The surface that the binder covered on its target, a SgcJ/EcaC family oxidoreductase from Actinomycetes, was largely nonpolar, built from helices, strands and loops, with a few charged residues among the greasy ones. The binder was a nanobody. Every structure and every binding effect described here was computed, not measured, and whether any of these designs binds in reality is unknown. Residues are numbered sequentially along each chain.

Target sequence: MSVTTEVVADAVRAVFDELSRTWAAGDGDGFAAHFADDATVVLPGAHLPSRDAIRAGMTAAFAGPLKGTSRSHQVLSARALGTDAAVVVTDSRTEFAGSPGPAEWATWVFTRRDDRWLVAAYHGCPQASA

Starting nanobody: QVQLQESGGGLVQAGGSLRLSCAASGTTSGFDIHGWYRQAPGKQREWVAGILNEGVPNYADFVKGRFTISRDNAKNTVFLQMNSLKPEDTAVYYCNREYLFIVFEKEPWGKGTQVTVSS

Modelled complex:
């Protein structure tokens, strides 16, 4: 069965809604549940090599510097790579205590496992230039 | 790479004030959250307060308005103004840098600065 761009876009939007919801709730376990067990996250200054590392890092961050923040994702593009993978680009923004925070571009790789779409890889960077 | 150095600790009586400094050198981004952490003997290190490069502050609940974090961009320095100090605030205070999305054991902790609050 082929996966159309529209089907992929709908599926990944649902995942982003859940990632935003669990972030706002400070729920590290719920947030990490949307990542494959071998998922990776790369961002400036950090490399997280697994879902367990993501869970631990996000749980600590939600109890610390990210406390009370919210994060949203606007999908700029989403395309299928065969039947069980997709590449997605987002404009992602974090809000601190109701105030606008920094904006990022991010590339996400999704994989479909057992009829669920999971994040397999994330790489984000600041939109602002020096 | 960013190098962070804490200063400004000392001995103060309960109800007193101290101002801690965290001097940064090296390159920073607009996504860095510079944070203060503290560790009392026999306890785990805990987050106290953080501030984005753009000056948006955030605080642990136990701060209850007693501390103010701020940043001087010209000096690349982050401050923690601590007022109404209590004996429970006695700890070694550390600063560290975190990226917006995830904070990890990427940068080693410095020696910190000791704050001692006598009753």
């Amino acid at each position: 069965m082929s996966v159309t761009t529209e089907v992929v876009a709908d599926a990944v939007r649902a995942v982003f809604d859940e990632l935003s919801r669990t972030w706002a709730a400070g729920d590290g376990d719920g947030f990490a549940a949307h990542f494959a067990d071998d998922a990776t996250v790369v961002l400036p200054g950090a490399h997280l090599p697994s879902r367990d590392a993501i869970r631990a890092g996000m749980t600590a961050a939600f109890a610390g510097p990210l406390k009370g923040t919210s994060r949203s994702h606007q999908v700029l593009s989403a395309r299928a790579l065969g039947t069980d993978a997709a590449v997605v680009v987002t404009d992602s923004r974090t809000e601190f205590a109701g105030s606008p925070g920094p904006a990022e571009w991010a590339t996400w790789v999704f994989t479909r496992r057992d009829d669920r779409w999971l994040v397999a890889a994330y790489h984000g960077c600041p939109q602002a230039s020096a | 790479q960013v190098q962070l150095q804490e200063s400004g600790g000392g001995l103060v009586q309960a109800g007193g004030s101290l101002r801690l400094s965290c001097a940064a050198s090296g390159t920073t981004s607009g996504f860095d959250i510079h944070g203060w952490y503290r560790q009392a003997p026999g306890k785990q290190r805990e987050w106290v307060a953080g501030i984005l490069n753009e000056g948006v502050p955030n605080y642990a609940d136990f701060v209850k308005g007693r501390f103010t974090i701020s940043r001087d961009n010209a000096k690349n320095t982050v401050f923690l103004q601590m007022n109404s100090l209590k004996p429970e605030d006695t700890a070694v205070y550390y600063c560290n840098r975190e990226y917006l999305f995830i904070v990890f054991e990427k940068e080693p902790w410095g020696k910190g600065t000791q704050v001692t609050v006598s009753s």

On the target, W23, F31, I54 and M58 came from helices, V41, L43, A46, L48 and Y122 from strands, and P44, P65, F96 and P102 from loops. K67, R71 and E104 supplied charge. In the starting model, CDR3 of the nanobody did much of the work: Y99, L100, F101, I102 and F104 all lay against this patch. Binder F31 and I33 in CDR1 covered P102, P65 and F96, while binder D61 formed a salt bridge with target K67.

The first mutant carried G30P in CDR1. G30 lay at the edge of the interface, in slight contact with target P102. The mutant scored level with the starting design, which therefore remained the running best. P30 made no lasting contact with the target, in keeping with a predicted effect close to nil.

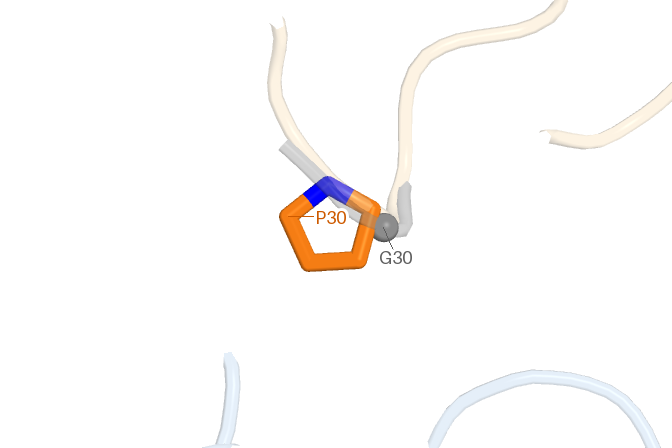
G30P in CDR1, with the old side chain in gray and the new one in orange; no target residue, which would be blue, lies close enough to be drawn. Here and below, any dashes link polar atoms that lie close in one sampled model; only those that persist from model to model count as bonds in the text.

The next mutant combined three substitutions: F31N in CDR1, and F101S and I102F in CDR3. Binder F31 had covered P102, A103, E104 and P126; F101 had sat among W23, F31, L43 and R71; I102 had touched only L48. The mutant scored above the starting design and became the running best. N31 kept P102 and P126, S101 hydrogen-bonded to R71 and E104, and F102 now met F31, F35, V41, L43, I54, M58 and Y122. The broad aromatic contact of F102 probably helped, but the three changes came together and their shares cannot be separated.

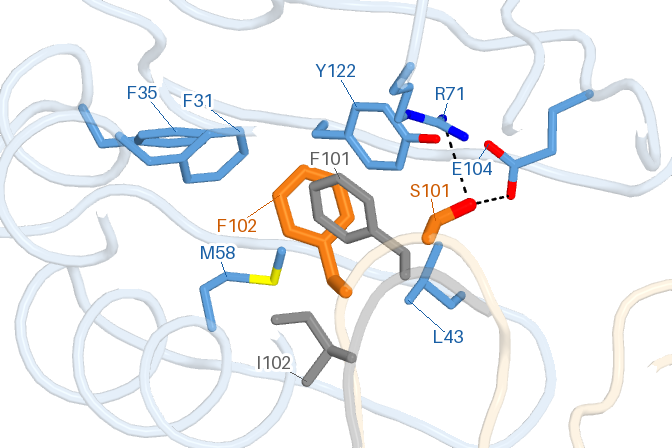
F101S and I102F in CDR3, beside target residues F31, F35, L43, M58, R71, E104 and Y122.

V103G changed the neighboring CDR3 position, where V103 had made no lasting contact with the target. A further predicted gain followed, and G103 was carried forward. The glycine came lightly against G57, M58, A61 and L66. Elsewhere, N31 gained a hydrogen bond to the backbone of A103, and Y37 and E98 reached P65, while Y99 lost its contacts with E104 and P126. Removing the valine's bulk may have let the loop settle closer.

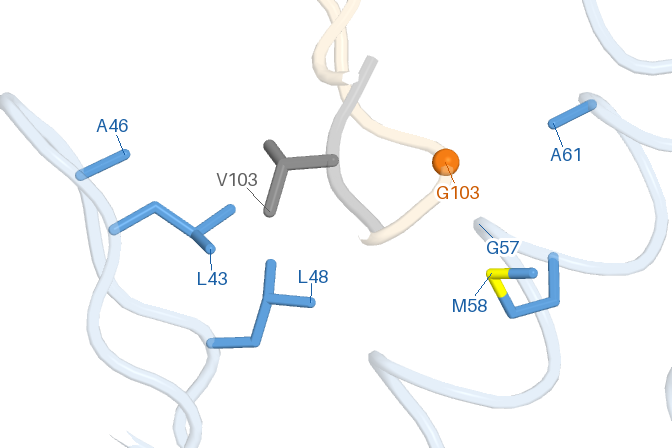
V103G in CDR3, near target residues L43, A46, L48, G57, M58 and A61.

L100N followed, also in CDR3. L100 had rested against P102, and its backbone had hydrogen-bonded to T94. By the score the mutant was far inferior to the running best, which stood unchanged. N100 kept only faint contact with P44 and E104, the modelled pose shifted, and I33 lost F96. A polar amide was probably a poor replacement for a greasy side chain on this nonpolar ground.

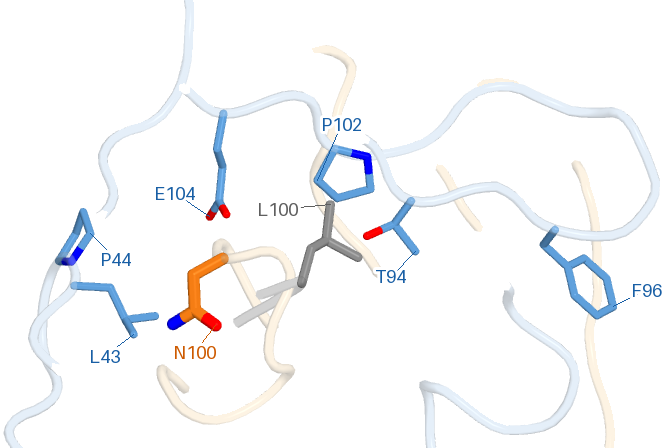
L100N in CDR3, with target residues L43, P44, T94, F96, P102 and E104.

G103S tested a small polar side chain where G103 had only grazed G57, M58, A61 and L66. The predicted result was a loss, and glycine stayed. S103 did touch A61 and L66 more firmly, and Y99 regained its hydrogen bond to E104, but N31 lost its bond to the backbone of A103 and Y99 its bond to that of P44. Even a small side chain seems to have cost more here than its own contacts returned.

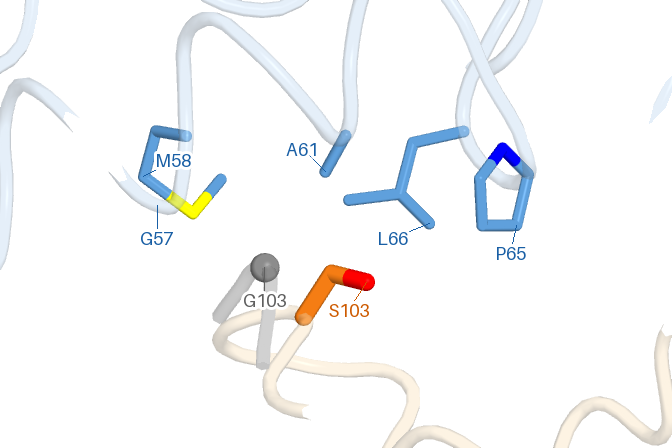
G103S in CDR3, facing target residues G57, M58, A61, P65 and L66.

F102I then put isoleucine back at position 102, where F102 had been surrounded by F31, F35, V41, L43, I54, M58 and Y122. The mutant scored below the running best and was set aside. I102 reached only V41, L43 and M58, and a smaller side chain without an aromatic ring plausibly left part of this greasy site unfilled.

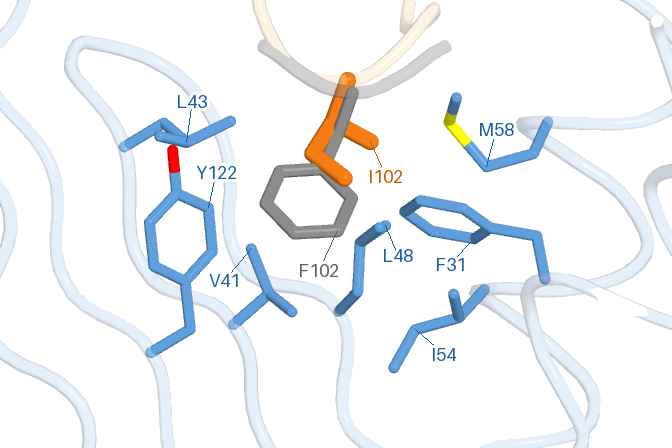
F102I in CDR3, among target residues F31, V41, L43, L48, I54, M58 and Y122.

In CDR1, N31K replaced an asparagine that had touched P102 and P126 and whose side chain had hydrogen-bonded to the backbone of A103. A large predicted loss resulted, so N31 was retained. K31 still met P102, but the contact with P126 and the hydrogen bond were gone. The longer, charged side chain apparently could not replace what the compact amide had provided, even with target E104 nearby.

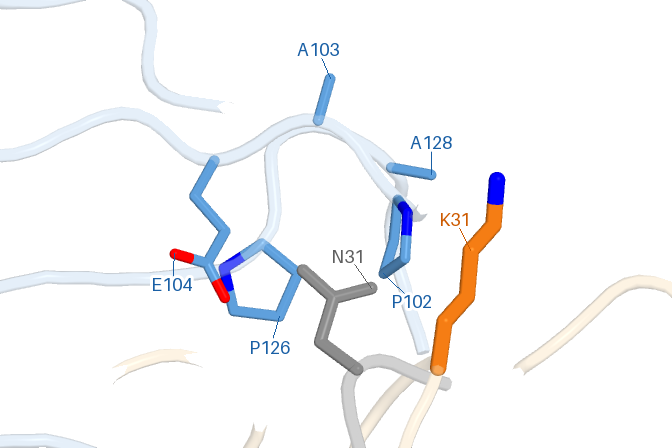
N31K in CDR1, near target residues P102, A103, E104, P126 and A128.

Another triple mutant joined Y59F in CDR2 to Y99F and G103M in CDR3. Y59 had made slight contact with K67; Y99 had lain against L43, P44 and A46 and hydrogen-bonded to the backbone of P44; G103 had only brushed its neighbors. The mutant scored far below the running best, which was kept. The model did not place this variant reliably, so its contacts cannot be read. Loss of the tyrosine hydroxyls and added bulk at 103 are both possible causes, and nothing here separates them.

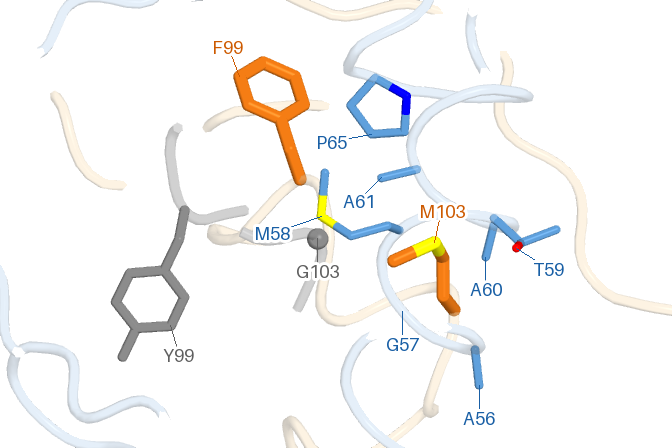
Y99F and G103M in CDR3, laid onto the earlier design's pose beside target residues A56, G57, M58, T59, A60, A61 and P65.

E98S exchanged an acidic CDR3 residue that had rested against P65 for a small neutral one. The mutant was superior by the score and became the running best. S98 kept P65, L100 gained T94 and F104 gained L43, although Y37 lost P65 and F102 lost I54. Since E98 had made no polar contact with the target, removing its charge from beside a nonpolar proline was probably favorable.

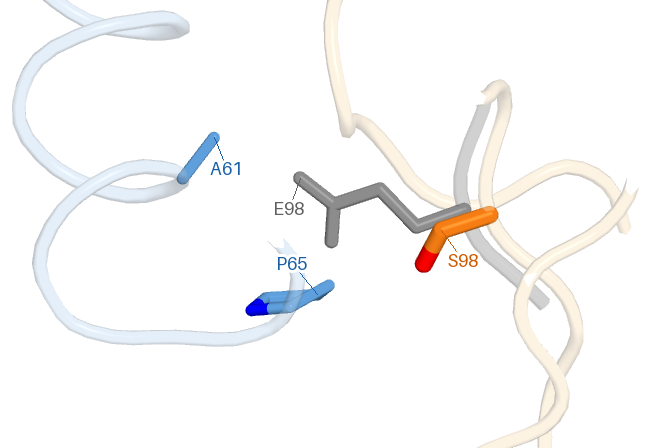
E98S in CDR3, next to target residues A61 and P65.

G103W placed the largest side chain at position 103, where glycine had been in light contact with A61, P65 and L66. The predicted loss was large, and G103 remained. W103 did gain contact with G57, A61 and P65, yet Y99 gave up the backbone of P44 as well as A46, and F104 gave up L48. The indole probably crowded the space and displaced its neighbors.

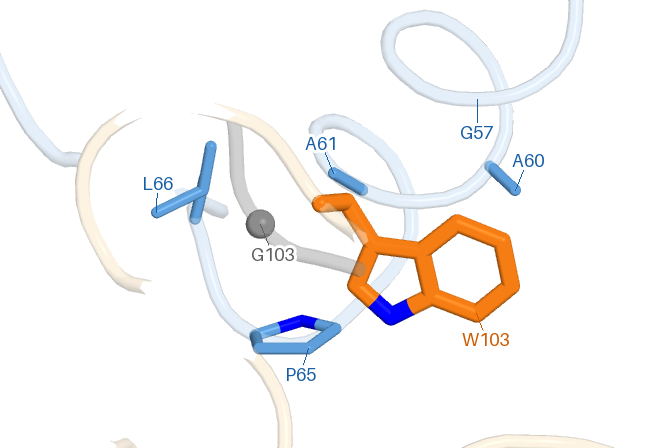
G103W in CDR3, against target residues G57, A60, A61, P65 and L66.

G30P was then tried again, now with N31 beside it and the altered CDR3 in place. G30 still only skimmed P102. This time the mutant scored above the running best and replaced it. P30 lay against P126, a contact absent when the same substitution was made in the starting design. That added nonpolar contact may account for the gain, which evidently depended on the surrounding sequence.

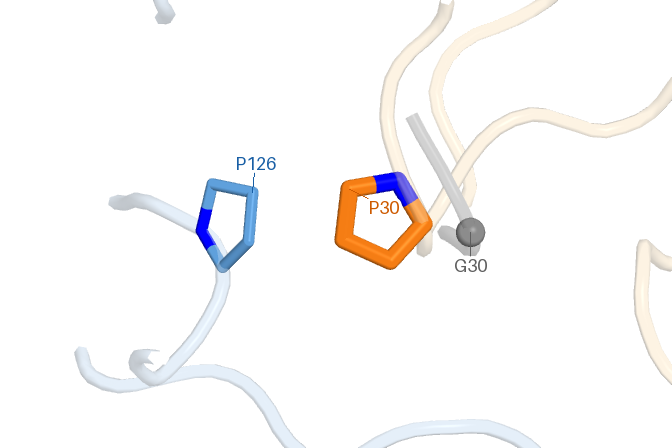
G30P in CDR1 of the later design, with target residue P126.

H34I altered a CDR1 residue that made no lasting contact with the target. The mutant was nevertheless far inferior by the score, and H34 was kept. I34 did not touch the target either; S101 gained a hydrogen bond to E104 and V56 lost S99. These small changes do not explain so large a predicted loss.

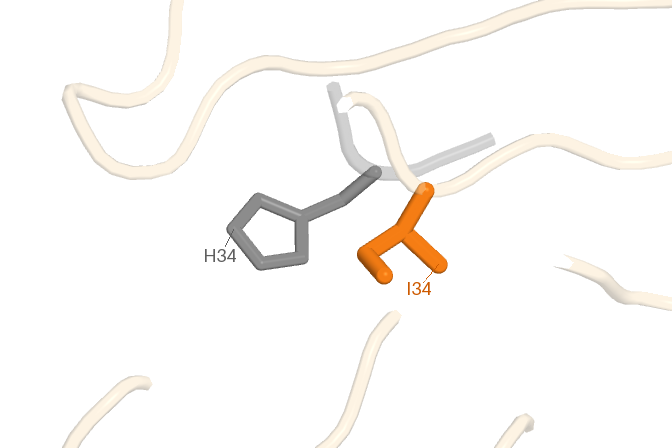
H34I in CDR1, where no target residue lies close enough to be drawn.

The next mutant carried I33L in CDR1 with L100I and F104A in CDR3. I33 had covered P65 and F96, L100 had met T94, P102 and E104, and F104 had lain against L43, A46 and L48. It scored below the running best, which stayed in place. L33 kept both its contacts, I100 lost E104, and A104 retained only faint contact with A46 and L48. The shrunken side chain at 104 is a plausible contributor, though this mutant alone cannot establish it.

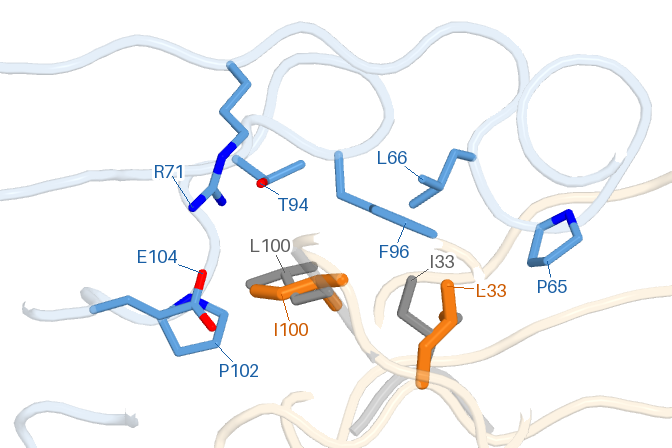
I33L in CDR1 and L100I in CDR3, with target residues P65, L66, R71, T94, F96, P102 and E104.

Methionine was introduced at three positions together: I33M, Y99M and F102M. I33 had touched P65 and F96; Y99 had met L43, P44 and A46 and hydrogen-bonded to the backbone of P44; F102 had touched F31, F35, V41, L43, M58 and Y122. A large predicted loss left the running best unchanged. M33 kept its contacts, M99 lost the hydrogen bond, and M102 kept only V41, L43 and M58. Losing two aromatic rings probably hurt, but the shares are unknown.

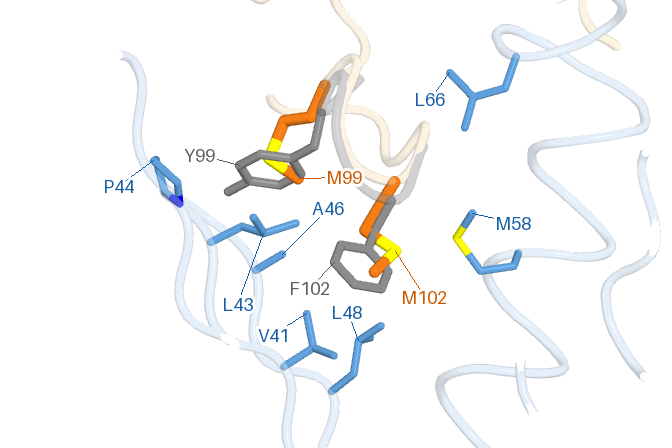
Y99M and F102M in CDR3, among target residues V41, L43, P44, A46, L48, M58 and L66.

S98E reversed the earlier change at position 98, where the serine had rested against P65. The mutant scored below the running best, and S98 stayed. E98 still touched P65, and F102 regained I54, but F104 lost L43. As before, a negative charge with no polar partner on the target appeared unfavorable here.

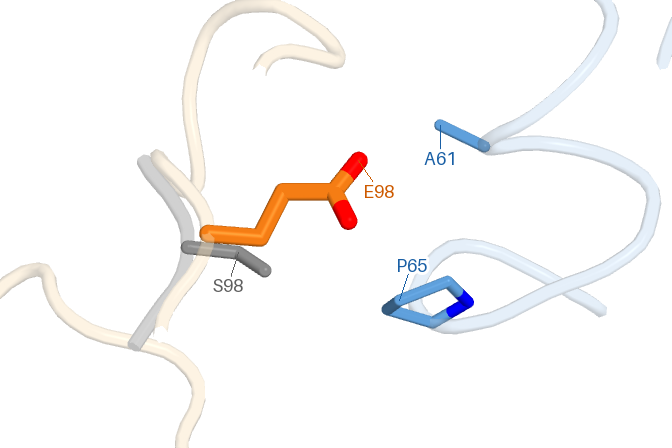
S98E in CDR3, beside target residues A61 and P65.

Three loops changed at once in the mutant with N31H, N58D and S101Y. N31 had touched P102, E104 and P126 and hydrogen-bonded to E104 and to the backbone of A103; N58 in CDR2 had met F96 and hydrogen-bonded to the backbone of K67; S101 had made only light contacts, including W23 and R71. The mutant scored far below the running best, which was retained. H31 lost both hydrogen bonds, D58 lost its own, and Y101 lay against W23, R71 and Y122 as the pose shifted. The lost polar contacts fit the result, but no single substitution can be blamed.

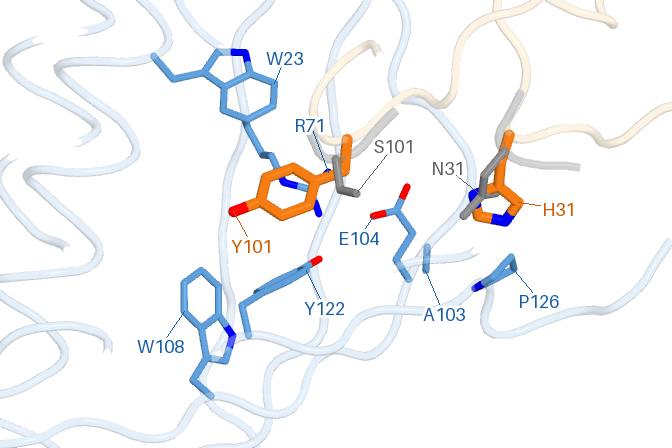
N31H in CDR1 and S101Y in CDR3, with target residues W23, R71, A103, E104, W108, Y122 and P126.

F104A, finally, was made alone. F104 had rested against L43, A46 and L48. The mutant was inferior by the score, and F104 was kept. A104 only grazed L48, while F102 gained contact with that residue. Without the ring, much of the nonpolar contact at this position disappeared, which probably explains the predicted loss.

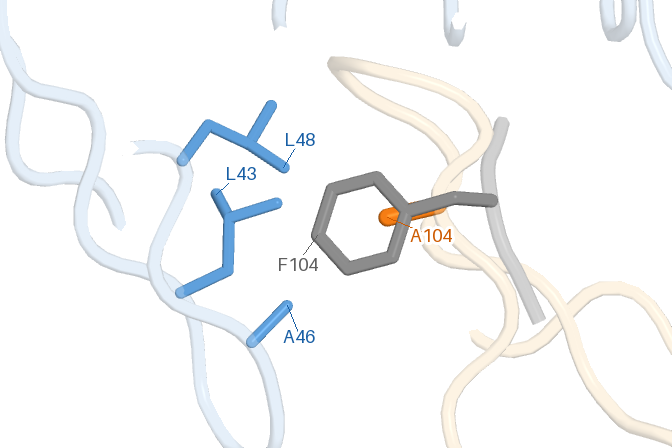
F104A in CDR3, facing target residues L43, A46 and L48.

The overall best was thus the design that carried G30P, F31N, E98S, F101S, I102F and V103G, with a score far above that of the starting nanobody.

Final nanobody: QVQLQESGGGLVQAGGSLRLSCAASGTTSPNDIHGWYRQAPGKQREWVAGILNEGVPNYADFVKGRFTISRDNAKNTVFLQMNSLKPEDTAVYYCNRSYLSFGFEKEPWGKGTQVTVSS

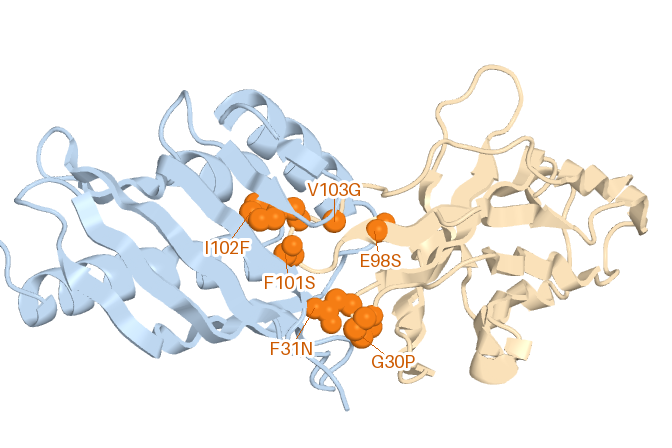
The whole final complex, with the target in pale blue, the binder in pale orange and the side chains that differ from the start as orange spheres.

The predictions favored a binder whose CDR3 offers this target a nonpolar, partly aromatic surface. Position 102 called for phenylalanine, which reached the target's F31, F35, V41, L43, M58 and Y122; isoleucine was predicted to be weaker, and methionine failed in company. Position 104 also favored phenylalanine over alanine. Position 100 needed a greasy side chain, with leucine the best supported and asparagine strongly disfavored. Tyrosine at 99 joined nonpolar contact to a hydrogen bond with the backbone of P44, but its replacements were tested only in combination.

Room mattered as much as grease. Position 103 favored glycine over valine, serine and tryptophan, so side chains there are best avoided. Position 98 favored small, neutral serine over glutamate in both directions of the exchange. In CDR1, N31 supplied compact polar contacts near A103 and E104; lysine was strongly disfavored, and histidine fared badly alongside other changes. Proline at 30 was predicted to help only in the later design. H34 was best left alone, for reasons the contacts do not show. The salt bridge between binder D61 and target K67 persisted in the final model, but no mutant tested its worth.